# Substitutions in a minibinder against a DUF2116 zinc-ribbon protein

The target was a DUF2116 family Zn-ribbon domain-containing protein. Its site comprised several β-strands and neighbouring loops, faced by two helices of a 69-residue minibinder.

Target sequence: MDRFCLDCNGLLKGRSDKKFCDDQCRSNYNNRLKADDHSFLKQVNGILKKNRAILMQKNPDGKTKVKREVLLRKGFDFNFHTHLHATQKGTTYFFCYEYGYLQLENDEVLLVKREEK

Starting binder: SRERIREAKSELTMLLHYLDWNQSILAEIINSGNHRMIRSAIRKIITSKRMIRETTRKIIRLEAEYAAQ

The two are predicted to dock like this:
């Protein structure tokens, strides 16, 4: 049964648990995984920071109702949030850091802000 | 008009959600000793209840005017 190096895809010989040709291949592979992971984290953080900036701009007083399309035109991404908050009545707010939103009927959105302690 | 009634009902729905939000915040912080945040949440609850009463009266008035057409 042929086995191949995870880095260079070269044919492996020797022990059945061998994953790399040598230490160079192992180092290359691990470095590539680390670089890809870092790029992904930066991408996600960038989306969240942009969302937060949009919510901050549209909610200067801590409570605002806006049209959903206004947020979308600014580039808001409803698929990215840092956490949720459920009220005692079971209504769930989505948060990008301290700024929250609740989607309402008629394509409106209630924006809220959690005050700093 | 029906559009004004619909808009006022939408506003009432938003105000009810905002009241619920501030009540949830107050419940979370009531025992924290952060008196500034507690007073702020209470003030927002009082204001929201007043606005809910005013919006409810507006809806009743608008519905009566529409029914009289």
């Amino acid at each position: 049964m042929d086995r191949f190096c995870l880095d260079c895809n070269g044919l492996l010989k020797g022990r059945s648990d061998k994953k790399f040709c040598d230490d160079q291949c192992r180092s290359n592979y691990n470095n590539r995984l680390k670089a890809d992971d870092h790029s992904f984290l930066k991408q996600v953080n960038g989306i969240l920071k942009k969302n937060r900036a949009i919510l901050m701009q549209k909610n200067p007083d801590g409570k605002t109702k806006v049209k959903r399309e206004v947020l979308l035109r600014k580039g808001f991404d409803f698929n990215f949030h840092t956490h949720l908050h459920a009220t005692q009545k079971g209504t769930t707010y989505f948060f990008c850091y301290e700024y929250g939103y609740l989607q309402l009927e008629n394509d409106e959105v209630l924006l809220v802000k959690r005050e700093e302690k | 008009s029906r559009e004004r009634i619909r808009e006022a009902k939408s506003e009432l729905t938003m105000l009810l959600h905002y009241l619920d939000w501030n009540q949830s915040i107050l419940a979370e912080i009531i025992n924290s000793g952060n008196h500034r945040m507690i007073r702020s949440a209470i003030r927002k609850i009082i204001t929201s209840k007043r606005m809910i009463r005013e919006t409810t009266r507006k809806i009743i008035r608008l519905e009566a005017e529409y029914a009289a057409q």

All structures and binding outcomes here were computed, and none came from an assay. Each binder variant was compared with the baseline, the best design up to that point.

## M to I at position 14

Binder M14, in the first helix, lay against target K65, L104 and L110. With isoleucine there, predicted binding was judged worse than the baseline's. I14 missed target L104, and binder S10 and E11 lost their polar links to target E108 and K65. The shorter, branched side chain probably fitted less well.

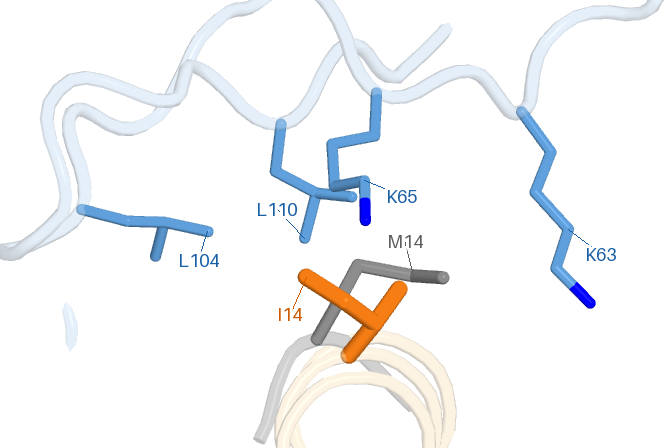
M to I at position 14 (old side chain gray, new orange), with target K63, K65, L104 and L110 (blue). Each close-up shows one of several predicted models, with close polar atoms joined by dashes; only those that persist from model to model count as bonds in the text.

## M to W at position 14

Tryptophan replaced the same methionine, and the modelled association was far weaker than in the baseline. No reliable binding arrangement emerged, perhaps because rigid rings could not settle where a flexible chain had.

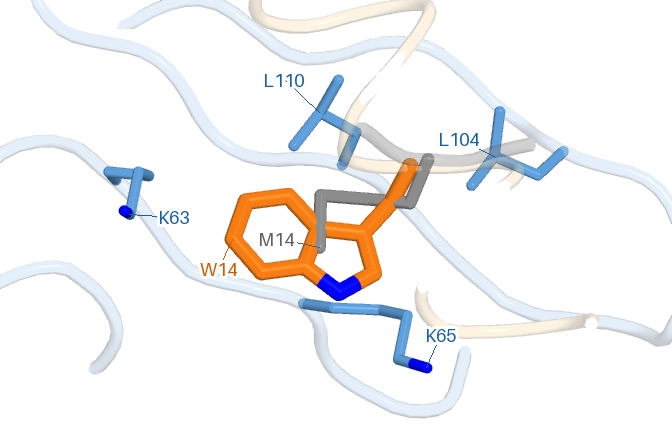
W replacing binder M14, near target K65, L104 and L110.

## S to F at position 10, I to L at 25, E to D at 28

Along the first helix, S10 hydrogen-bonded to target E108, I25 grazed target R114, and E28 formed a salt bridge with that arginine. Predicted affinity declined steeply. The complex was too uncertain to interpret, although disturbing either polar link could have contributed.

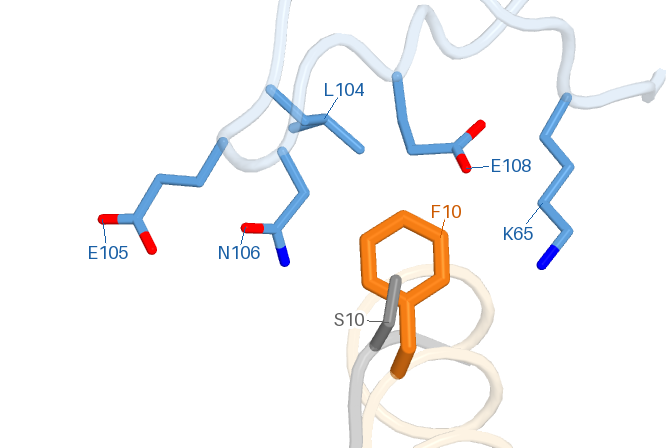
F replacing binder S10, near target K65, N106 and E108.

## M to S at position 14

Serine replaced the methionine lying across target L104 and L110. The variant's predicted grip loosened greatly, and its placement became uncertain. A small polar residue presumably left those leucines uncovered.

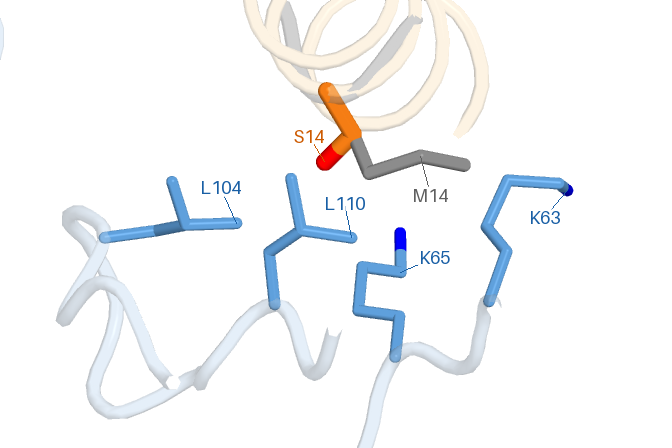
S replacing binder M14, overlaid on the baseline near target L104 and L110.

## Y to I at position 18, W to M at 21, A to Y at 27

In the first helix, Y18 touched target K63 and V112, W21 rested on target H85, Y93, F95 and V112, and A27 skimmed target Q88. Following these substitutions, computed binding was sharply reduced. No dependable complex resulted. Losing two aromatic side chains was a plausible cause, but the effects could not be separated.

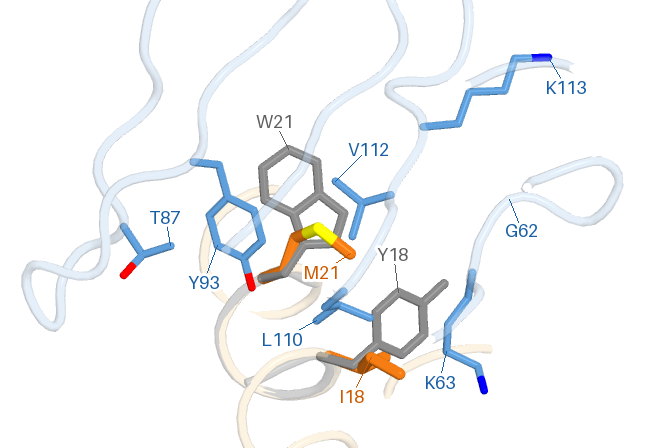
I and M replacing binder Y18 and W21, overlaid on the baseline near target K63, Y93 and V112.

## Y to D at position 18

Aspartate replaced the tyrosine covering target K63 and V112. Predicted binding was judged far worse. The new contacts were unresolved, but a short carboxylate would be a poor partner for valine, even with a lysine nearby.

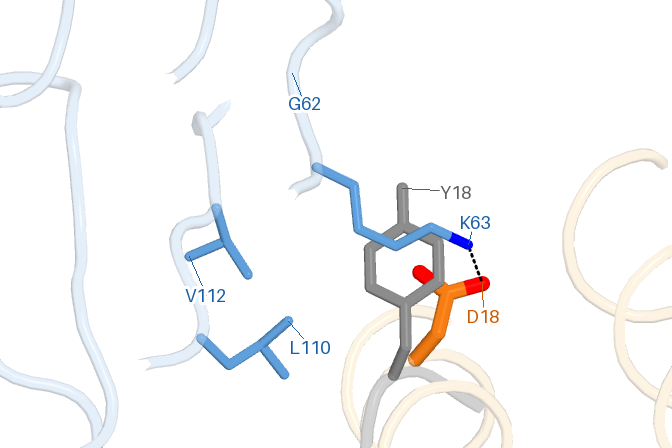
D replacing binder Y18, near target K63 and V112.

## S to Y at position 10, W to V at 21, A to Y at 27

These substitutions replaced the serine bonded to target E108, the tryptophan on the target's aromatic patch, and the alanine near target Q88. The modelled association was much weaker, with no trustworthy geometry. Valine may have been too small for the patch, though either tyrosine could also have interfered.

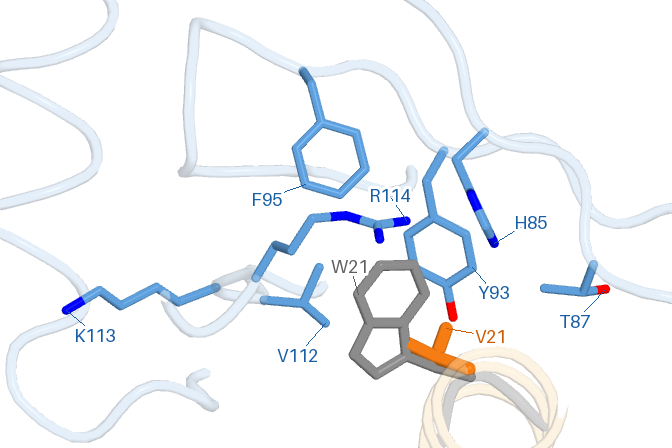
V replacing binder W21, overlaid on the baseline near target H85, Y93 and F95.

## W to F at position 21

Phenylalanine replaced the tryptophan contacting target H85, Y93, F95 and V112. Predicted affinity showed a large improvement, and this variant became the baseline.

F21 kept all four partners. Binder M14 gained contact with target K63 and binder I25 settled against target R114, while binder M37 lost contact with target E115. The smaller ring probably preserved aromatic packing while letting the helix sit more snugly.

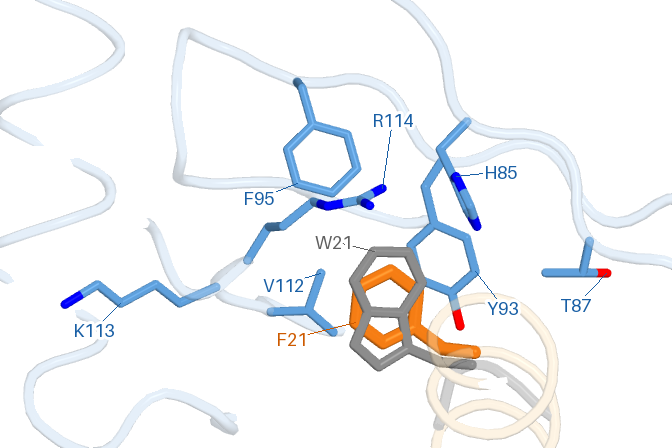
F replacing binder W21, near target H85, Y93, F95 and V112.

## M to D at position 14, D to T at 20, M to R at 37

Binder M14 now touched target K63, K65 and L110. D20, in the same helix, hydrogen-bonded to target T87 and lay against target K89, while M37, in the second helix, met target K117. The variant's predicted grip loosened severely, leaving no clear arrangement. Placing an acid beside leucine, or arginine beside lysine, may have contributed.

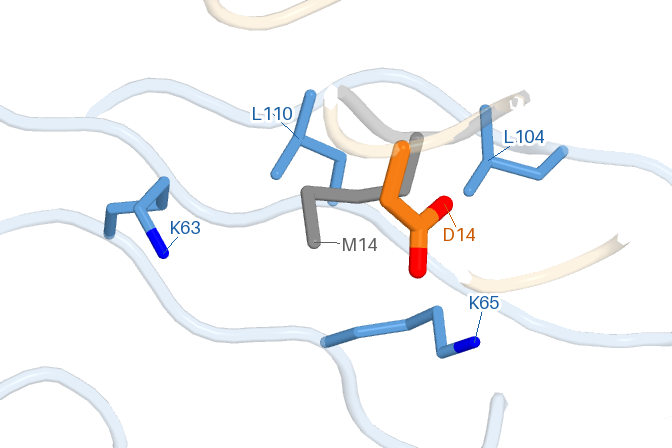
D replacing binder M14, overlaid on the baseline near target K63, K65 and L110.

## I to A at position 29, N to L at 34, K to E at 44

Binder I29 (first helix) and N34 (loop) brushed target R114 and K117 respectively, and binder K44 (second helix) formed a salt bridge with target E115. Following the substitutions, predicted binding was reduced.

None of the new residues held a steady target contact, and binder S40 lost its hydrogen bond to target E115. Reversing the charge facing that glutamate was a likely cost, which new packing by binder R36, M37 and S40 apparently did not repay.

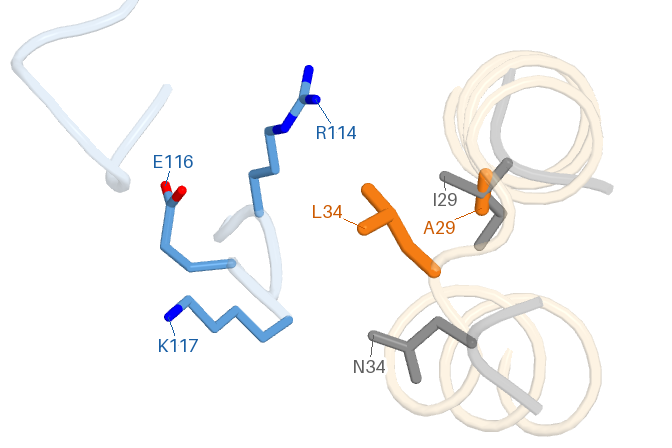
A and L replacing binder I29 and N34, near target R114, E116 and K117.

## E to Y at position 28

Tyrosine replaced the glutamate paired with target R114. Computed binding was judged far worse, and the binder could not be placed reliably. Lost charge pairing, added bulk or both may have been responsible.

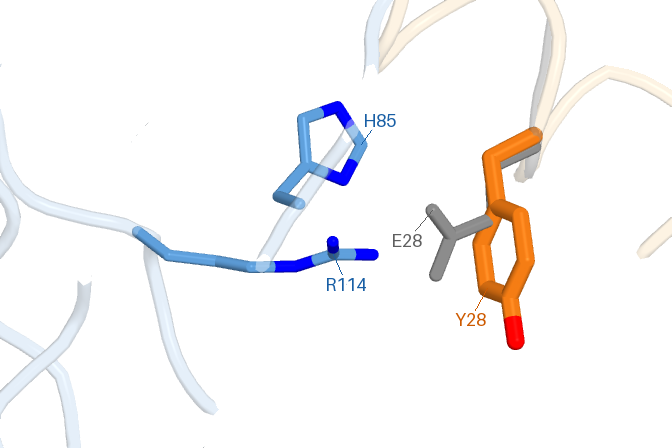
Y replacing binder E28, overlaid on the baseline near target H85 and R114.

## E to T at position 11, F to Y at 21, M to L at 37

Binder E11 formed a salt bridge from the first helix to target K65, F21 occupied the aromatic patch, and M37 touched target K117. The modelled association was far weaker, and its geometry doubtful. Removing the acid or bringing a hydroxyl into the patch could have explained this.

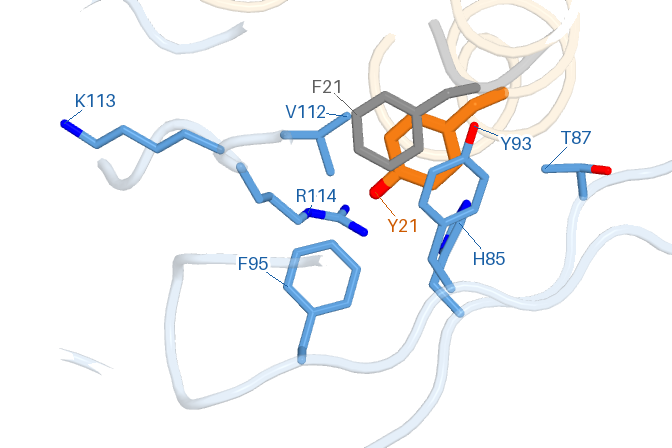
Y replacing binder F21, overlaid on the baseline near target H85, Y93 and F95.

## S to E at position 10, A to L at 27, I to D at 29

Binder S10 hydrogen-bonded to target K65 and E108, while binder A27 and I29 only grazed target Q88 and R114. Predicted affinity declined from the baseline.

Binder L27 now leaned on target Q88, and binder D29 paired with target R114. Binder E10 found a hydrogen bond to target N106 but sat close to the like-charged target E108, a repulsion that may have outweighed those gains.

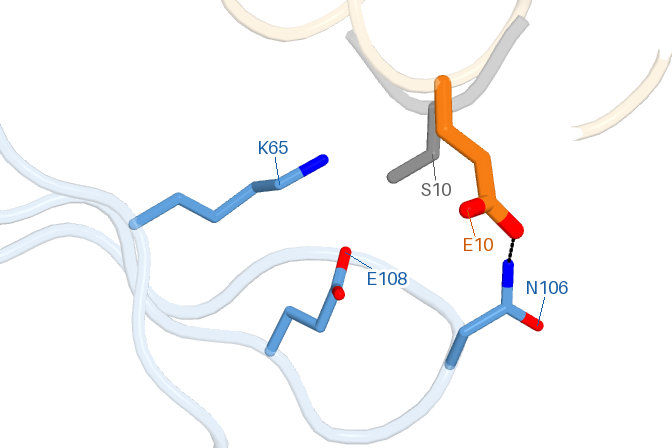
E replacing binder S10, near target K65, N106 and E108.

## E to D at position 11, M to L at 37, S to T at 48

Binder E11 paired with target K65. In the second helix, M37 met target K117, and S48 had no lasting target contact. The variant's predicted grip tightened, and all three substitutions entered the baseline.

Binder D11 kept the salt bridge, L37 reached both target E115 and K117, and T48 still lacked a steady partner. Binder I25 also gained contact with target H85. Extra packing with the charge preserved may have helped, but no single substitution could be credited.

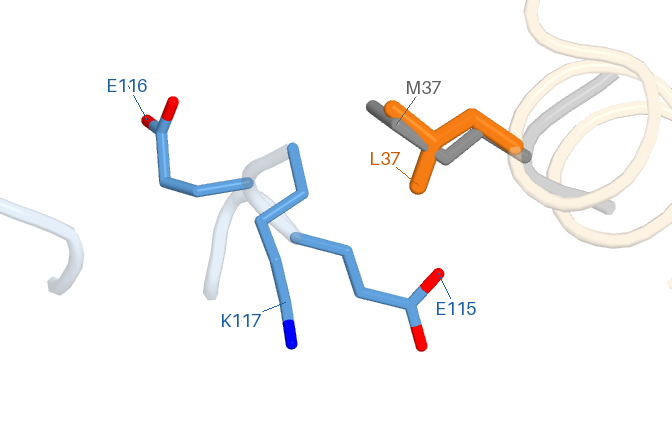
L replacing binder M37, near target E115, E116 and K117.

## D to T at position 11

Threonine replaced the aspartate paired with target K65. Following this substitution, expected binding was greatly reduced, and no credible complex emerged. Since both acids had formed the salt bridge, negative charge appeared to matter here.

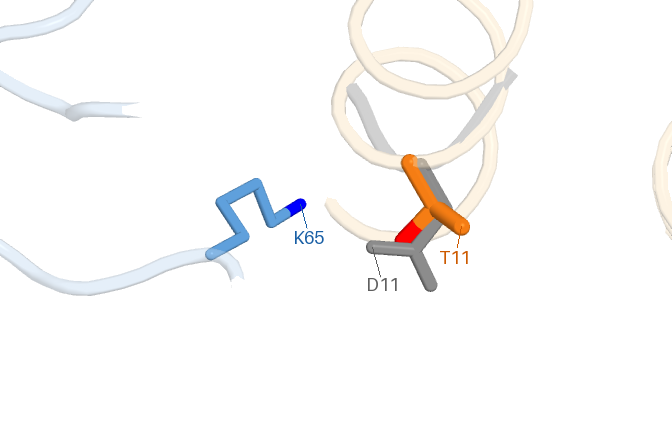
T replacing binder D11, overlaid on the baseline near target K65.

## F to R at position 21

Arginine replaced the ring resting on target H85, Y93, F95 and V112. Predicted binding was judged much worse. Contacts could not be assigned, but burying a charge against this largely nonpolar patch was probably costly.

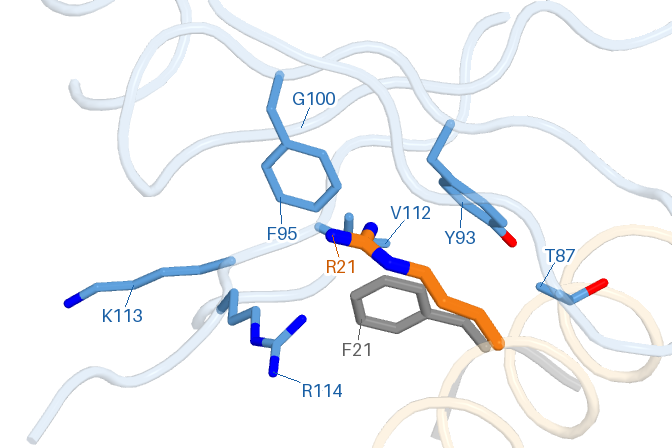
R replacing binder F21, overlaid on the baseline near target Y93, F95 and V112.

## Y to E at position 18

Glutamate replaced the tyrosine spanning target K63 and V112. The modelled association was far weaker than in the baseline.

Binder E18 formed a salt bridge with target K63 but missed target V112, and binder M14 and I25 lost contact with target L104 and H85 respectively. A new ion pair apparently could not replace the ring's packing.

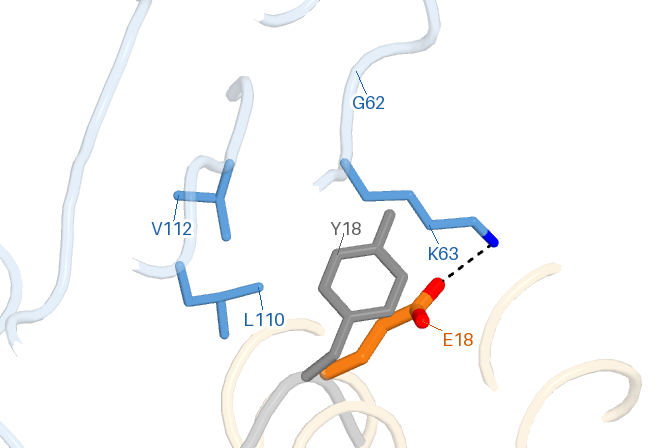
E replacing binder Y18, near target K63 and V112.

## The final design and what the target favored

The best design carried E to D at position 11, W to F at 21, M to L at 37 and S to T at 48. It was predicted to bind far better than the starting binder, with a confidently modelled interface.

Final binder: SRERIREAKSDLTMLLHYLDFNQSILAEIINSGNHRLIRSAIRKIITTKRMIRETTRKIIRLEAEYAAQ

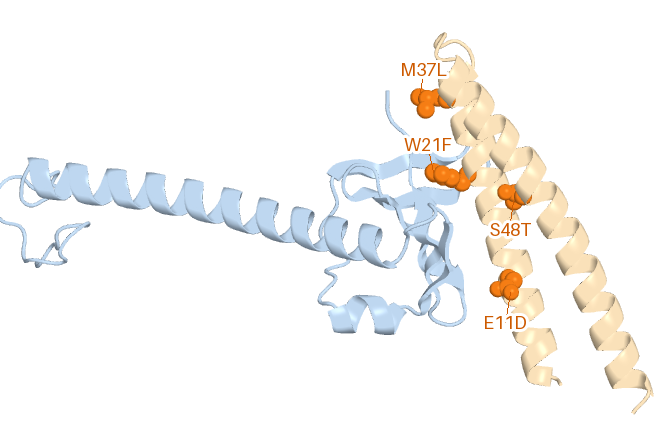
The final complex, with the target pale blue, the binder pale orange and substituted side chains as orange spheres.

The predictions favored a hydrophobic core of contacts on the binder's first helix: flexible methionine at 14 over target L104 and L110, tyrosine at 18 over target V112, and phenylalanine at 21 on the aromatic patch. Binder H17, D20 and S24 added hydrogen bonds, though none was varied alone.

Around these, the models favored complementary charges, with acids at binder 11 and 28 facing target K65 and R114. Combined substitutions gave more tentative support to serine at 10, leucine at 37 and lysine at 44, the last facing target E115. The predictions argued against charged residues at 18 or 21, branched, bulky or tiny residues at 14, loss of the flanking salt bridges, and probably acids near target E108 or E115.